# Editing a nanobody against SoxZ

The target was a sulphur oxidation protein SoxZ domain-containing protein from Alphaproteobacteria.

Target sequence: MSTPRIRLPESASEGEEIEIRTLLTHPMITGVSSDDPRDMLTRFEARMNGETVFAYDFANGSAANPTFIFFVRAAAPGEFSFTWTHEDGQSVSAEESVRIS

Starting nanobody, numbered sequentially along the chain: QVQLQESGGGLVQAGESLRLSCAASGGTSSFYLMGWFRQAPGKEREFVASINLRIGAIYAMDFVKGRFTISRDNSKNTLYLQMNSLKPEDTAVYYCAAQRNLRSVNTASGYQYWGQGTQVTVSS

Backbone model:
């Protein structure tokens, strides 16, 4: 079961640097050294106002329950989306808003 | 003509610090992301840290968090990598690289422009 958790401020000034923390509960099983079936994410992508502001490609050495901490310069309207893509092509997404003043 | 030129490498003892610089010319306003990679002998090029030039986002790999800091000086079109608490395992050629469009922070094939590299050697 994959459950995204997103931490970001409720509001920000236009142009303010804000910290974003993300966590997806996911085992990241390579299947190399265990009997468990392979279960890997391939990519994480964060968008602000429709534009990609952070993206990371996973590899076999990636730890379980991937966590990202990154900063963005907030801009109106402040609509964020976060997407984790699985090797099988399915994805998990979360959306958040930051009130921009 | 885009050019990236690294400097500041050298030989240091474990525990010491170095500051790498990357002078960029020929169109830094077209860059979306800049980053540092490193390559030890016989190994693949490895992502270290990046900075998104449009929005200021910074990302660094866990193996350097707390020790390496990426930064930039827009007035000089210069990217920096401050490397503290160096270990022999940090020995590598360090490369500065840039992307026009954000593909990913950590995948070398997403970077269109590369410097020639600067050697960092950390003795025990």
């Amino acid at each position: 079961m994959s459950t995204p958790r997103i931490r970001l401020p409720e509001s920000a000034s236009e142009g303010e640097e804000i910290e974003i923390r993300t966590l997806l509960t996911h085992p990241m099983i390579t299947g190399v050294s265990s009997d468990d079936p392979r279960d890997m994410l391939t990519r994480f992508e964060a968008r602000m106002n429709g534009e990609t502001v952070f993206a990371y490609d996973f590899a076999n050495g990636s730890a379980a329950n991937p966590t990202f901490i990154f900063f963005v310069r907030a801009a109106a309207p402040g609509e964020f989306s976060f997407t984790w893509t699985h090797e099988d092509g399915q994805s998990v997404s979360a959306e958040e808003s930051v009130r921009i003043s | 003509q885009v050019q990236l030129q690294e400097s500041g490498g050298g030989l240091v003892q474990a525990g010491e610090s170095l500051r790498l610089s990357c002078a960029a010319s020929g169109g830094t306003s077209s860059f979306y992301l800049m980053g540092w990679f490193r390559q030890a002998p016989g190994k693949e090029r490895e992502f270290v840290a990046s900075i998104n030039l449009r929005i200021g986002a910074i990302y660094a790999m866990d193996f350097v968090k707390g020790r390496f800091t990426i930064s930039r000086d827009n007035s000089k079109n210069t990217l920096y990598l401050q490397m503290n608490s160096l270990k022999p395992e940090d020995t590598a050629v360090y490369y500065c690289a840039a992307q026009r469009n954000l593909r990913s922070v950590n995948t070398a094939s997403g970077y269109q422009y590369w410097g020639q590299g600067t050697q960092v050697t950390v003795s025990s």

Every structure described here, and every gain, loss or tie in binding, is a computed estimate rather than a measurement.

Round 1. What Ser104Gly did was reduce predicted binding. In the binder's CDR3, Ser104 had hydrogen-bonded to target Asp57, whereas glycine only grazed target Ala55. Losing the hydroxyl, a natural partner for a carboxylate, probably accounted for the drop. The starting design remained the parent.

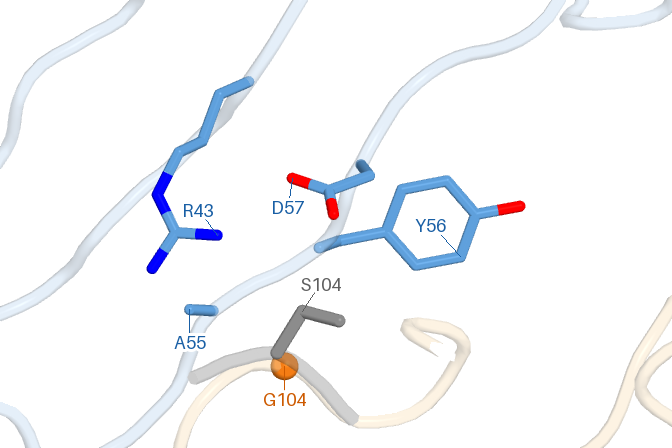
Ser104Gly near target Arg43, Ala55, Tyr56 and Asp57, with the old side chain gray, the new one orange and target residues blue. These views use one predicted model apiece and draw its polar contacts as dashes; only those that persist from model to model count as bonds in the text.

Round 2. Carrying Ser104Phe, the binder was predicted to be greatly impaired relative to the parent. The model could no longer place it reliably on the target. Phenylalanine cannot replace serine's hydrogen bond to target Asp57, and its ring may also have been too bulky. Ser104 stayed.

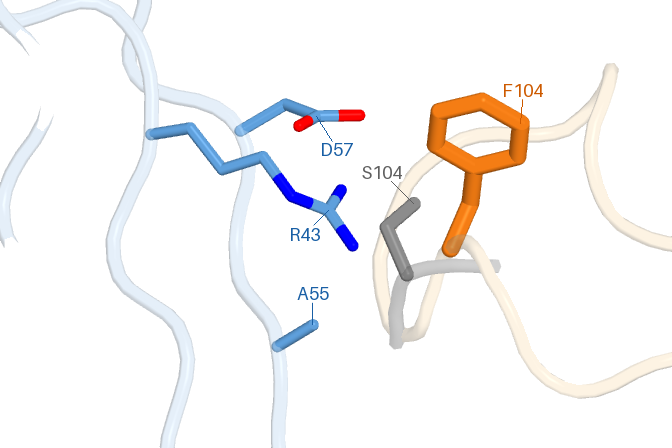
Ser104Phe laid onto the parent's pose, with target Arg43, Ala55 and Asp57.

Round 3. With Ile55Val and Thr107Ile, predicted binding improved over the parent. In CDR2, Ile55 had rested against target Val72 and Arg73. Valine instead touched target Met48, Val53 and Val72 and made a backbone hydrogen bond with Arg73. In CDR3, position 107 traded a hydrogen bond to target Asp57 for packing against it. Binder Ile58 also gained a backbone bond with target Phe71, and binder Ser104 settled against target Tyr56 and Asp57. CDR2 may have fitted the target strand more closely, but neither edit was tested alone. Both entered the new parent.

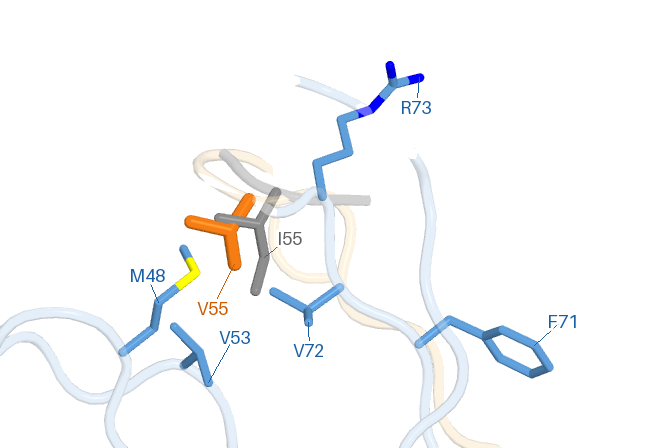
Ile55Val with target Met48, Val53, Phe71, Val72 and Arg73.

Round 4. Tyr59Arg versus the parent gave a large predicted advantage to the parent. Tyr59, in CDR2, had lain against target Phe54, Tyr56 and Phe68, and with arginine no dependable binding mode emerged. A flexible, charged chain was probably a poor substitute for a ring on this aromatic patch. The edit was dropped.

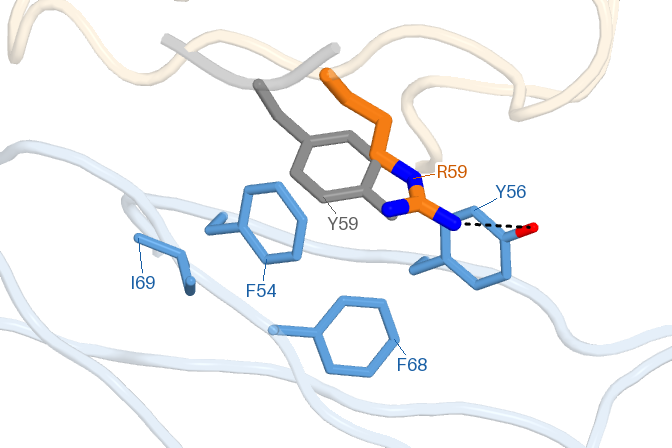
Tyr59Arg with target Phe54, Tyr56, Phe68 and Ile69.

Round 5. Tyr59Lys with Leu102Gln rendered the binder far less potent in the prediction, and its placement became uncertain. The pair removed both the ring on the aromatic patch and a CDR3 leucine that had contacted target Thr52, Val53 and Phe54. Round 4 made the charge at 59 a plausible cause, though the two effects could not be separated. Neither edit was kept.

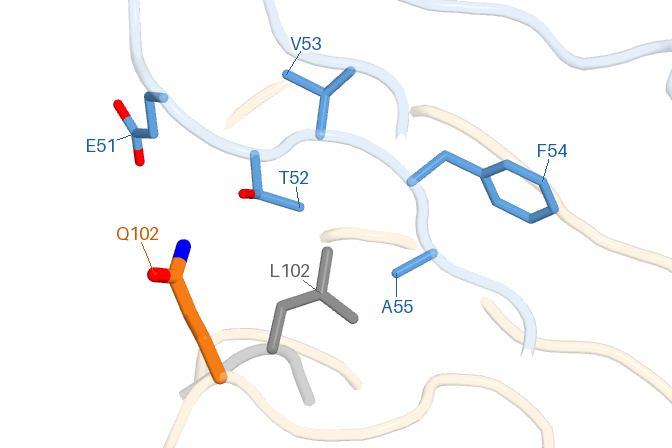
Leu102Gln laid onto the parent's pose, with target Glu51, Thr52, Val53, Phe54 and Ala55.

Round 6. What Asn52Tyr did was sharply reduce predicted binding. This CDR2 asparagine had hydrogen-bonded to the backbone of target Val53. Tyrosine pressed against target Thr52, Val53 and Phe54 and bonded to the Ala55 backbone, while binder Arg54 gained a salt bridge with target Glu51. However, binder Val55 lost its hold on target Val72 and Arg73, and binder Leu102 lost target Val53. The ring seemed to win contacts by displacing its neighbors, and the parent stood.

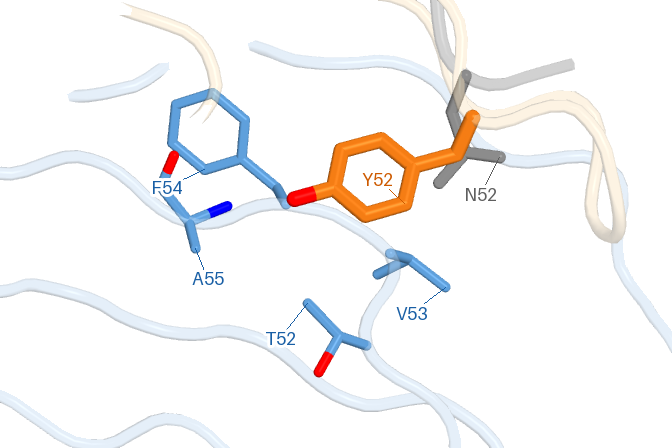
Asn52Tyr with target Thr52, Val53, Phe54 and Ala55.

Round 7. Carrying Val55Thr, the binder was predicted to be severely impaired, with no trustworthy docked structure. Threonine is shaped much like valine but swaps a methyl for a hydroxyl. That polar group was probably unwelcome so close to the hydrophobic target Met48, Val53 and Val72. Val55 was retained.

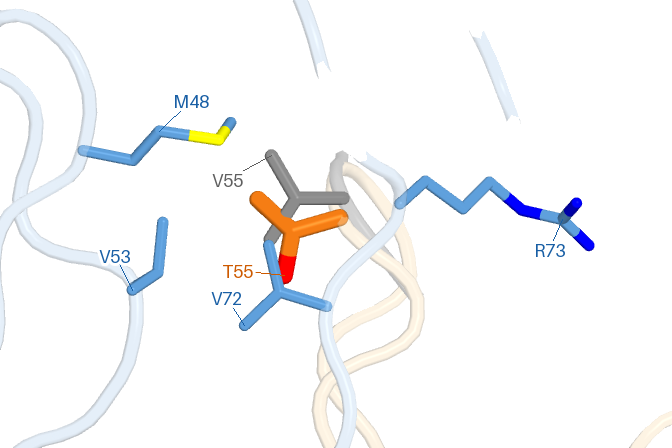
Val55Thr with target Met48, Val53, Val72 and Arg73.

Round 8. With Ala57Trp, predicted binding deteriorated steeply. Binder Ala57, in CDR2, had only brushed target Val53, Phe71 and Val72, and the tryptophan variant could not be positioned with confidence. Light contact evidently need not mean room for a large ring. The edit was discarded.

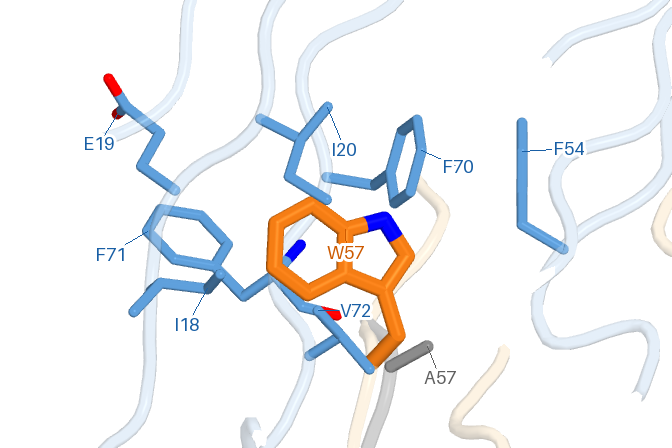
Ala57Trp laid onto the parent's pose, with target Ile20, Phe54, Phe70, Phe71 and Val72 among the residues shown.

Round 9. Val105Ile versus the parent came out heavily in the parent's favor in the prediction. Like valine, isoleucine at this CDR3 position packed against target Phe54 and made a backbone bond with Ala55, and it also reached Tyr56. Binder Ser104, though, lost its packing against target Tyr56 and Asp57. The extra carbon may have nudged the loop, although the contacts hardly explained so large a loss. Val105 stayed.

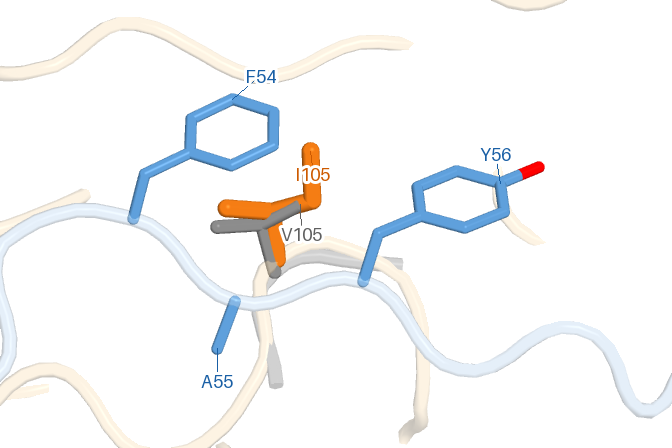
Val105Ile with target Phe54, Ala55 and Tyr56.

Round 10. Leu102Asn rendered the binder more potent in the prediction. Leucine had spread across target Thr52, Val53 and Phe54, while asparagine touched only Thr52 and hydrogen-bonded to its backbone. Binder Ser104 gained a bond to target Arg43 as binder Arg103 lost one. Binder Asn52 also lost its bond to target Val53, and binder Val55 its contact with target Met48. A short amide apparently suited this exposed strand backbone better than a hydrocarbon did. This variant became the parent.

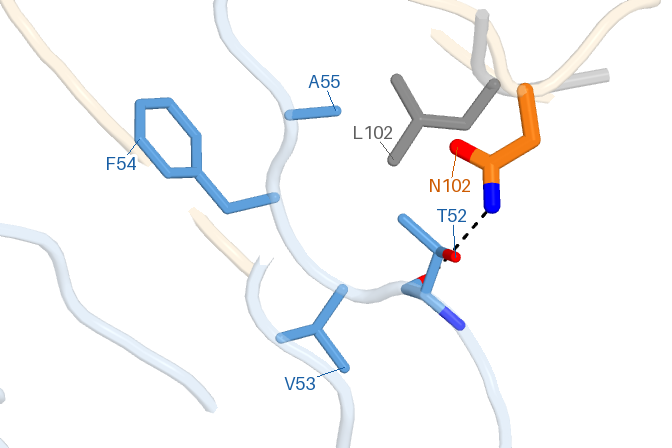
Leu102Asn with target Thr52, Val53, Phe54 and Ala55.

Round 11. What Val55Tyr and Val105Ala did together was leave predicted binding about where it was. Tyr55 kept the contact with target Val53 and the backbone bond with Arg73, and added Met48 and Glu51. Ala105 preserved valine's contacts with target Phe54 and Ala55. Binder Arg103 regained target Arg43, while binder Ser104 slipped off target Tyr56. Both edits may have been harmless, or one may have offset the other. The parent was unchanged.

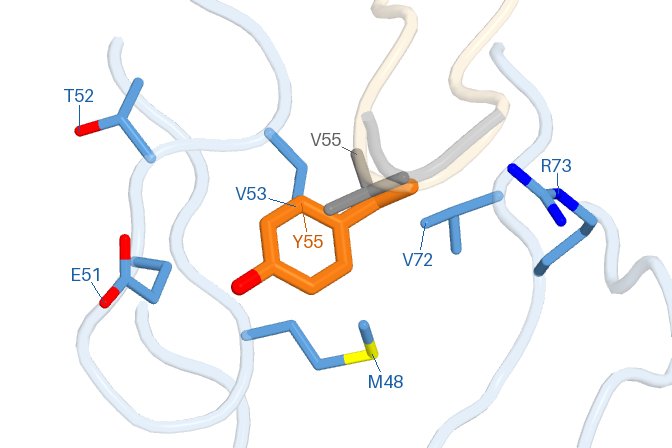
Val55Tyr with target Met48, Glu51, Thr52, Val53, Val72 and Arg73.

Round 12. Carrying Asn102Leu and Ser104His, the binder was predicted to be much weaker, with no reliable fit to the target. The edits removed asparagine's bond to the target Thr52 backbone and the serine hydroxyl that linked target Arg43 and Asp57. Earlier designs had docked with Leu102, so the bulkier histidine was the stronger suspect. Neither edit went forward.

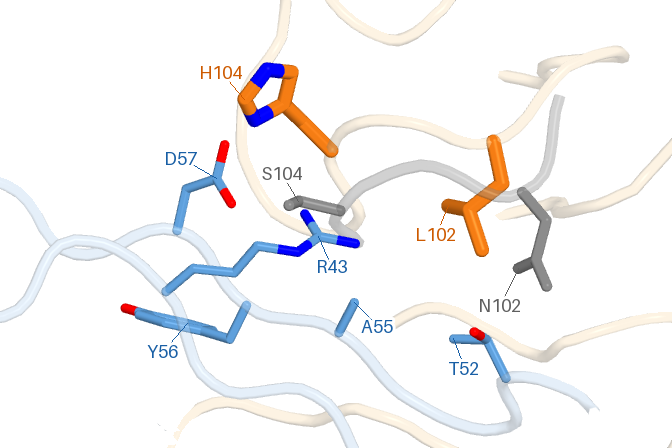
Ser104His and Asn102Leu laid onto the parent's pose, with target Arg43, Thr52, Ala55, Tyr56 and Asp57.

Round 13. With Ala57Tyr and Val105Tyr, predicted binding fell far below the parent's, and the modelled complex was unreliable. Binder Ala57 had by then nestled against target Val53 and Val72, and binder Val105 against target Phe54. Each position had already fared badly when enlarged, so either ring could have caused crowding. Both were dropped.

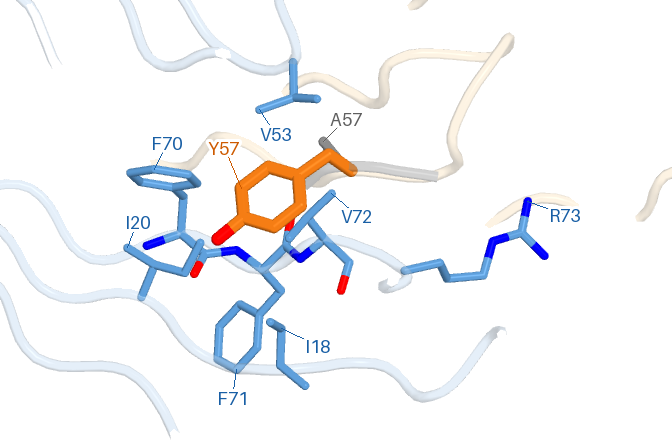
Ala57Tyr laid onto the parent's pose, with target Val53, Phe70, Phe71, Val72 and Arg73 among the residues shown.

Round 14. Asn106Gln versus the parent gave the parent a wide predicted lead. Glutamine kept this CDR3 position's packing against target Tyr56 and its bond to the Asp57 backbone, and added packing against Asp57. Binder Arg103 recovered its bond to target Arg43, but binder Ser104 lost its own, and framework Met61 lost target Tyr56. The longer amide may have shifted its neighbors, though that only partly explained the size of the loss. Asn106 remained.

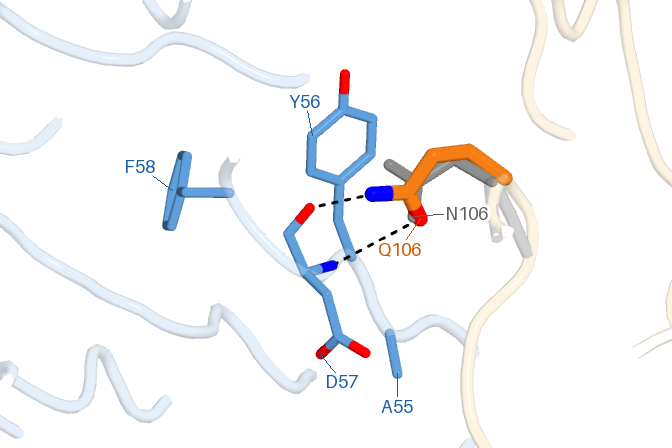
Asn106Gln with target Ala55, Tyr56, Asp57 and Phe58.

Round 15. Asn102Gln rendered the binder less potent in the prediction. Asparagine had touched target Thr52 and bonded to its backbone, whereas glutamine made no persistent contact with the target. One more methylene probably carried the same amide out of position. The parent kept Asn102.

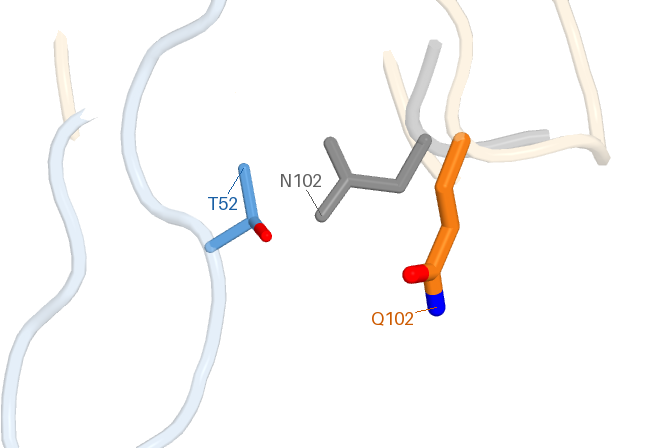
Asn102Gln with target Thr52.

Round 16. What Ala57Trp and Tyr59Ala did was greatly reduce predicted binding. This time Trp57 found a place, keeping alanine's contacts with target Val53 and Val72 and adding Phe54 and a bond to the Val53 backbone. But where Tyr59 had covered target Phe54, Tyr56, Phe68, Ile69 and Phe70, alanine reached only Phe54. Shrinking 59 may have made room for tryptophan at the cost of most of the aromatic patch. The pair was set aside.

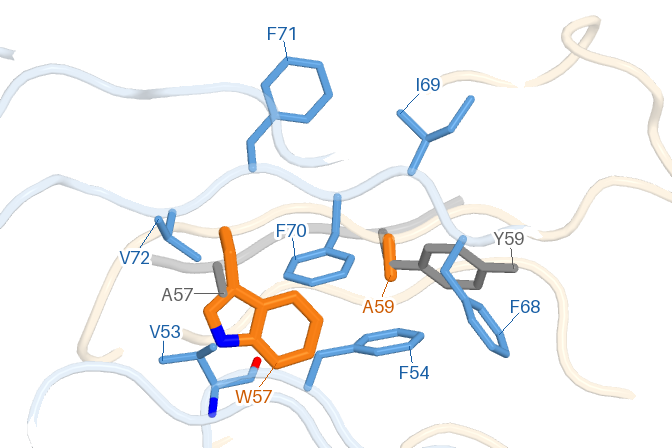
Ala57Trp and Tyr59Ala with target Val53, Phe54, Phe68, Ile69, Phe70, Phe71 and Val72.

Round 17. Carrying Ile58Arg, the binder was predicted to be improved relative to the parent. Arginine kept this CDR2 position's backbone bond and packing with target Phe71, and added a salt bridge to target Glu17. Its long chain apparently stood in for isoleucine while bringing a positive charge to a nearby acid. This variant became the parent.

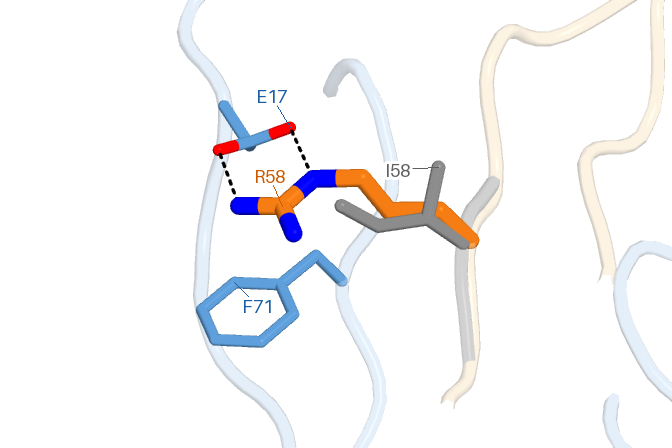
Ile58Arg with target Glu17 and Phe71.

Round 18. With Asn52Asp, predicted binding deteriorated versus the parent. Both residues only skimmed target Thr52 and Val53, and binder Val55 even regained target Met48, so the contacts did not explain the loss. A negative charge near backbone carbonyls may have been unfavorable. Asn52 stayed.

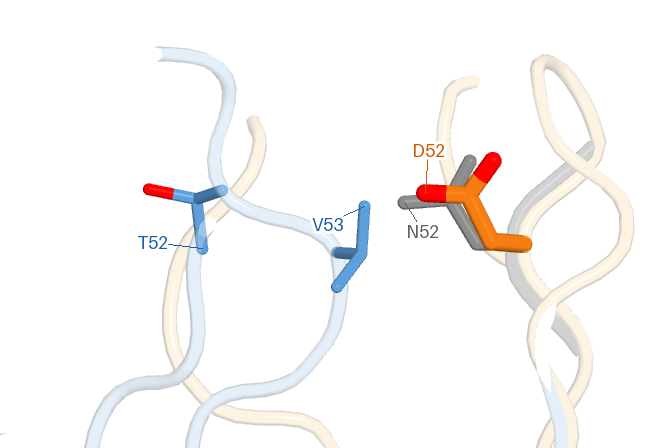
Asn52Asp with target Thr52 and Val53.

The best design came from round 17 and carried Ile55Val, Ile58Arg, Leu102Asn and Thr107Ile. It was predicted to bind far better than the starting nanobody, with a confidently modelled interface.

Final sequence: QVQLQESGGGLVQAGESLRLSCAASGGTSSFYLMGWFRQAPGKEREFVASINLRVGARYAMDFVKGRFTISRDNSKNTLYLQMNSLKPEDTAVYYCAAQRNNRSVNIASGYQYWGQGTQVTVSS

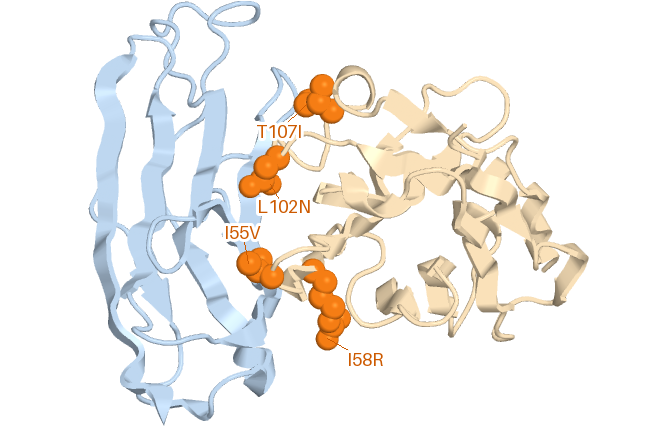
The final complex, with the target pale blue, the binder pale orange and the side chains that differ from the start as orange spheres.

For this target, the predictions favored a binder that followed two strands, with CDR2 beside target Phe71 and CDR3 along target Thr52 to Asp57. In CDR2, they favored an aromatic Tyr59 over the patch around target Phe54, Tyr56 and Phe68, a small Ala57, and a hydrophobic residue such as valine at 55. Arginine suited 58, where it had target Glu17 as a partner, and neutral asparagine did best at 52.

In CDR3, the predictions favored compact side chains. Asn102 and Asn106 bonded to the target backbone, Ser104 linked target Arg43 and Asp57, and Val105 sat against target Phe54. Isoleucine at 107 lay against target Asp57, though its own contribution was never isolated.

The predictions argued against positive charge at binder position 59, threonine at 55, aspartate at 52, glycine at 104, and large rings at 52, 57 or 104. Even one extra carbon at 102, 105 or 106 was costly. Added contacts were a poor guide when neighboring residues lost theirs, so an edit was best judged by the fit of the whole interface.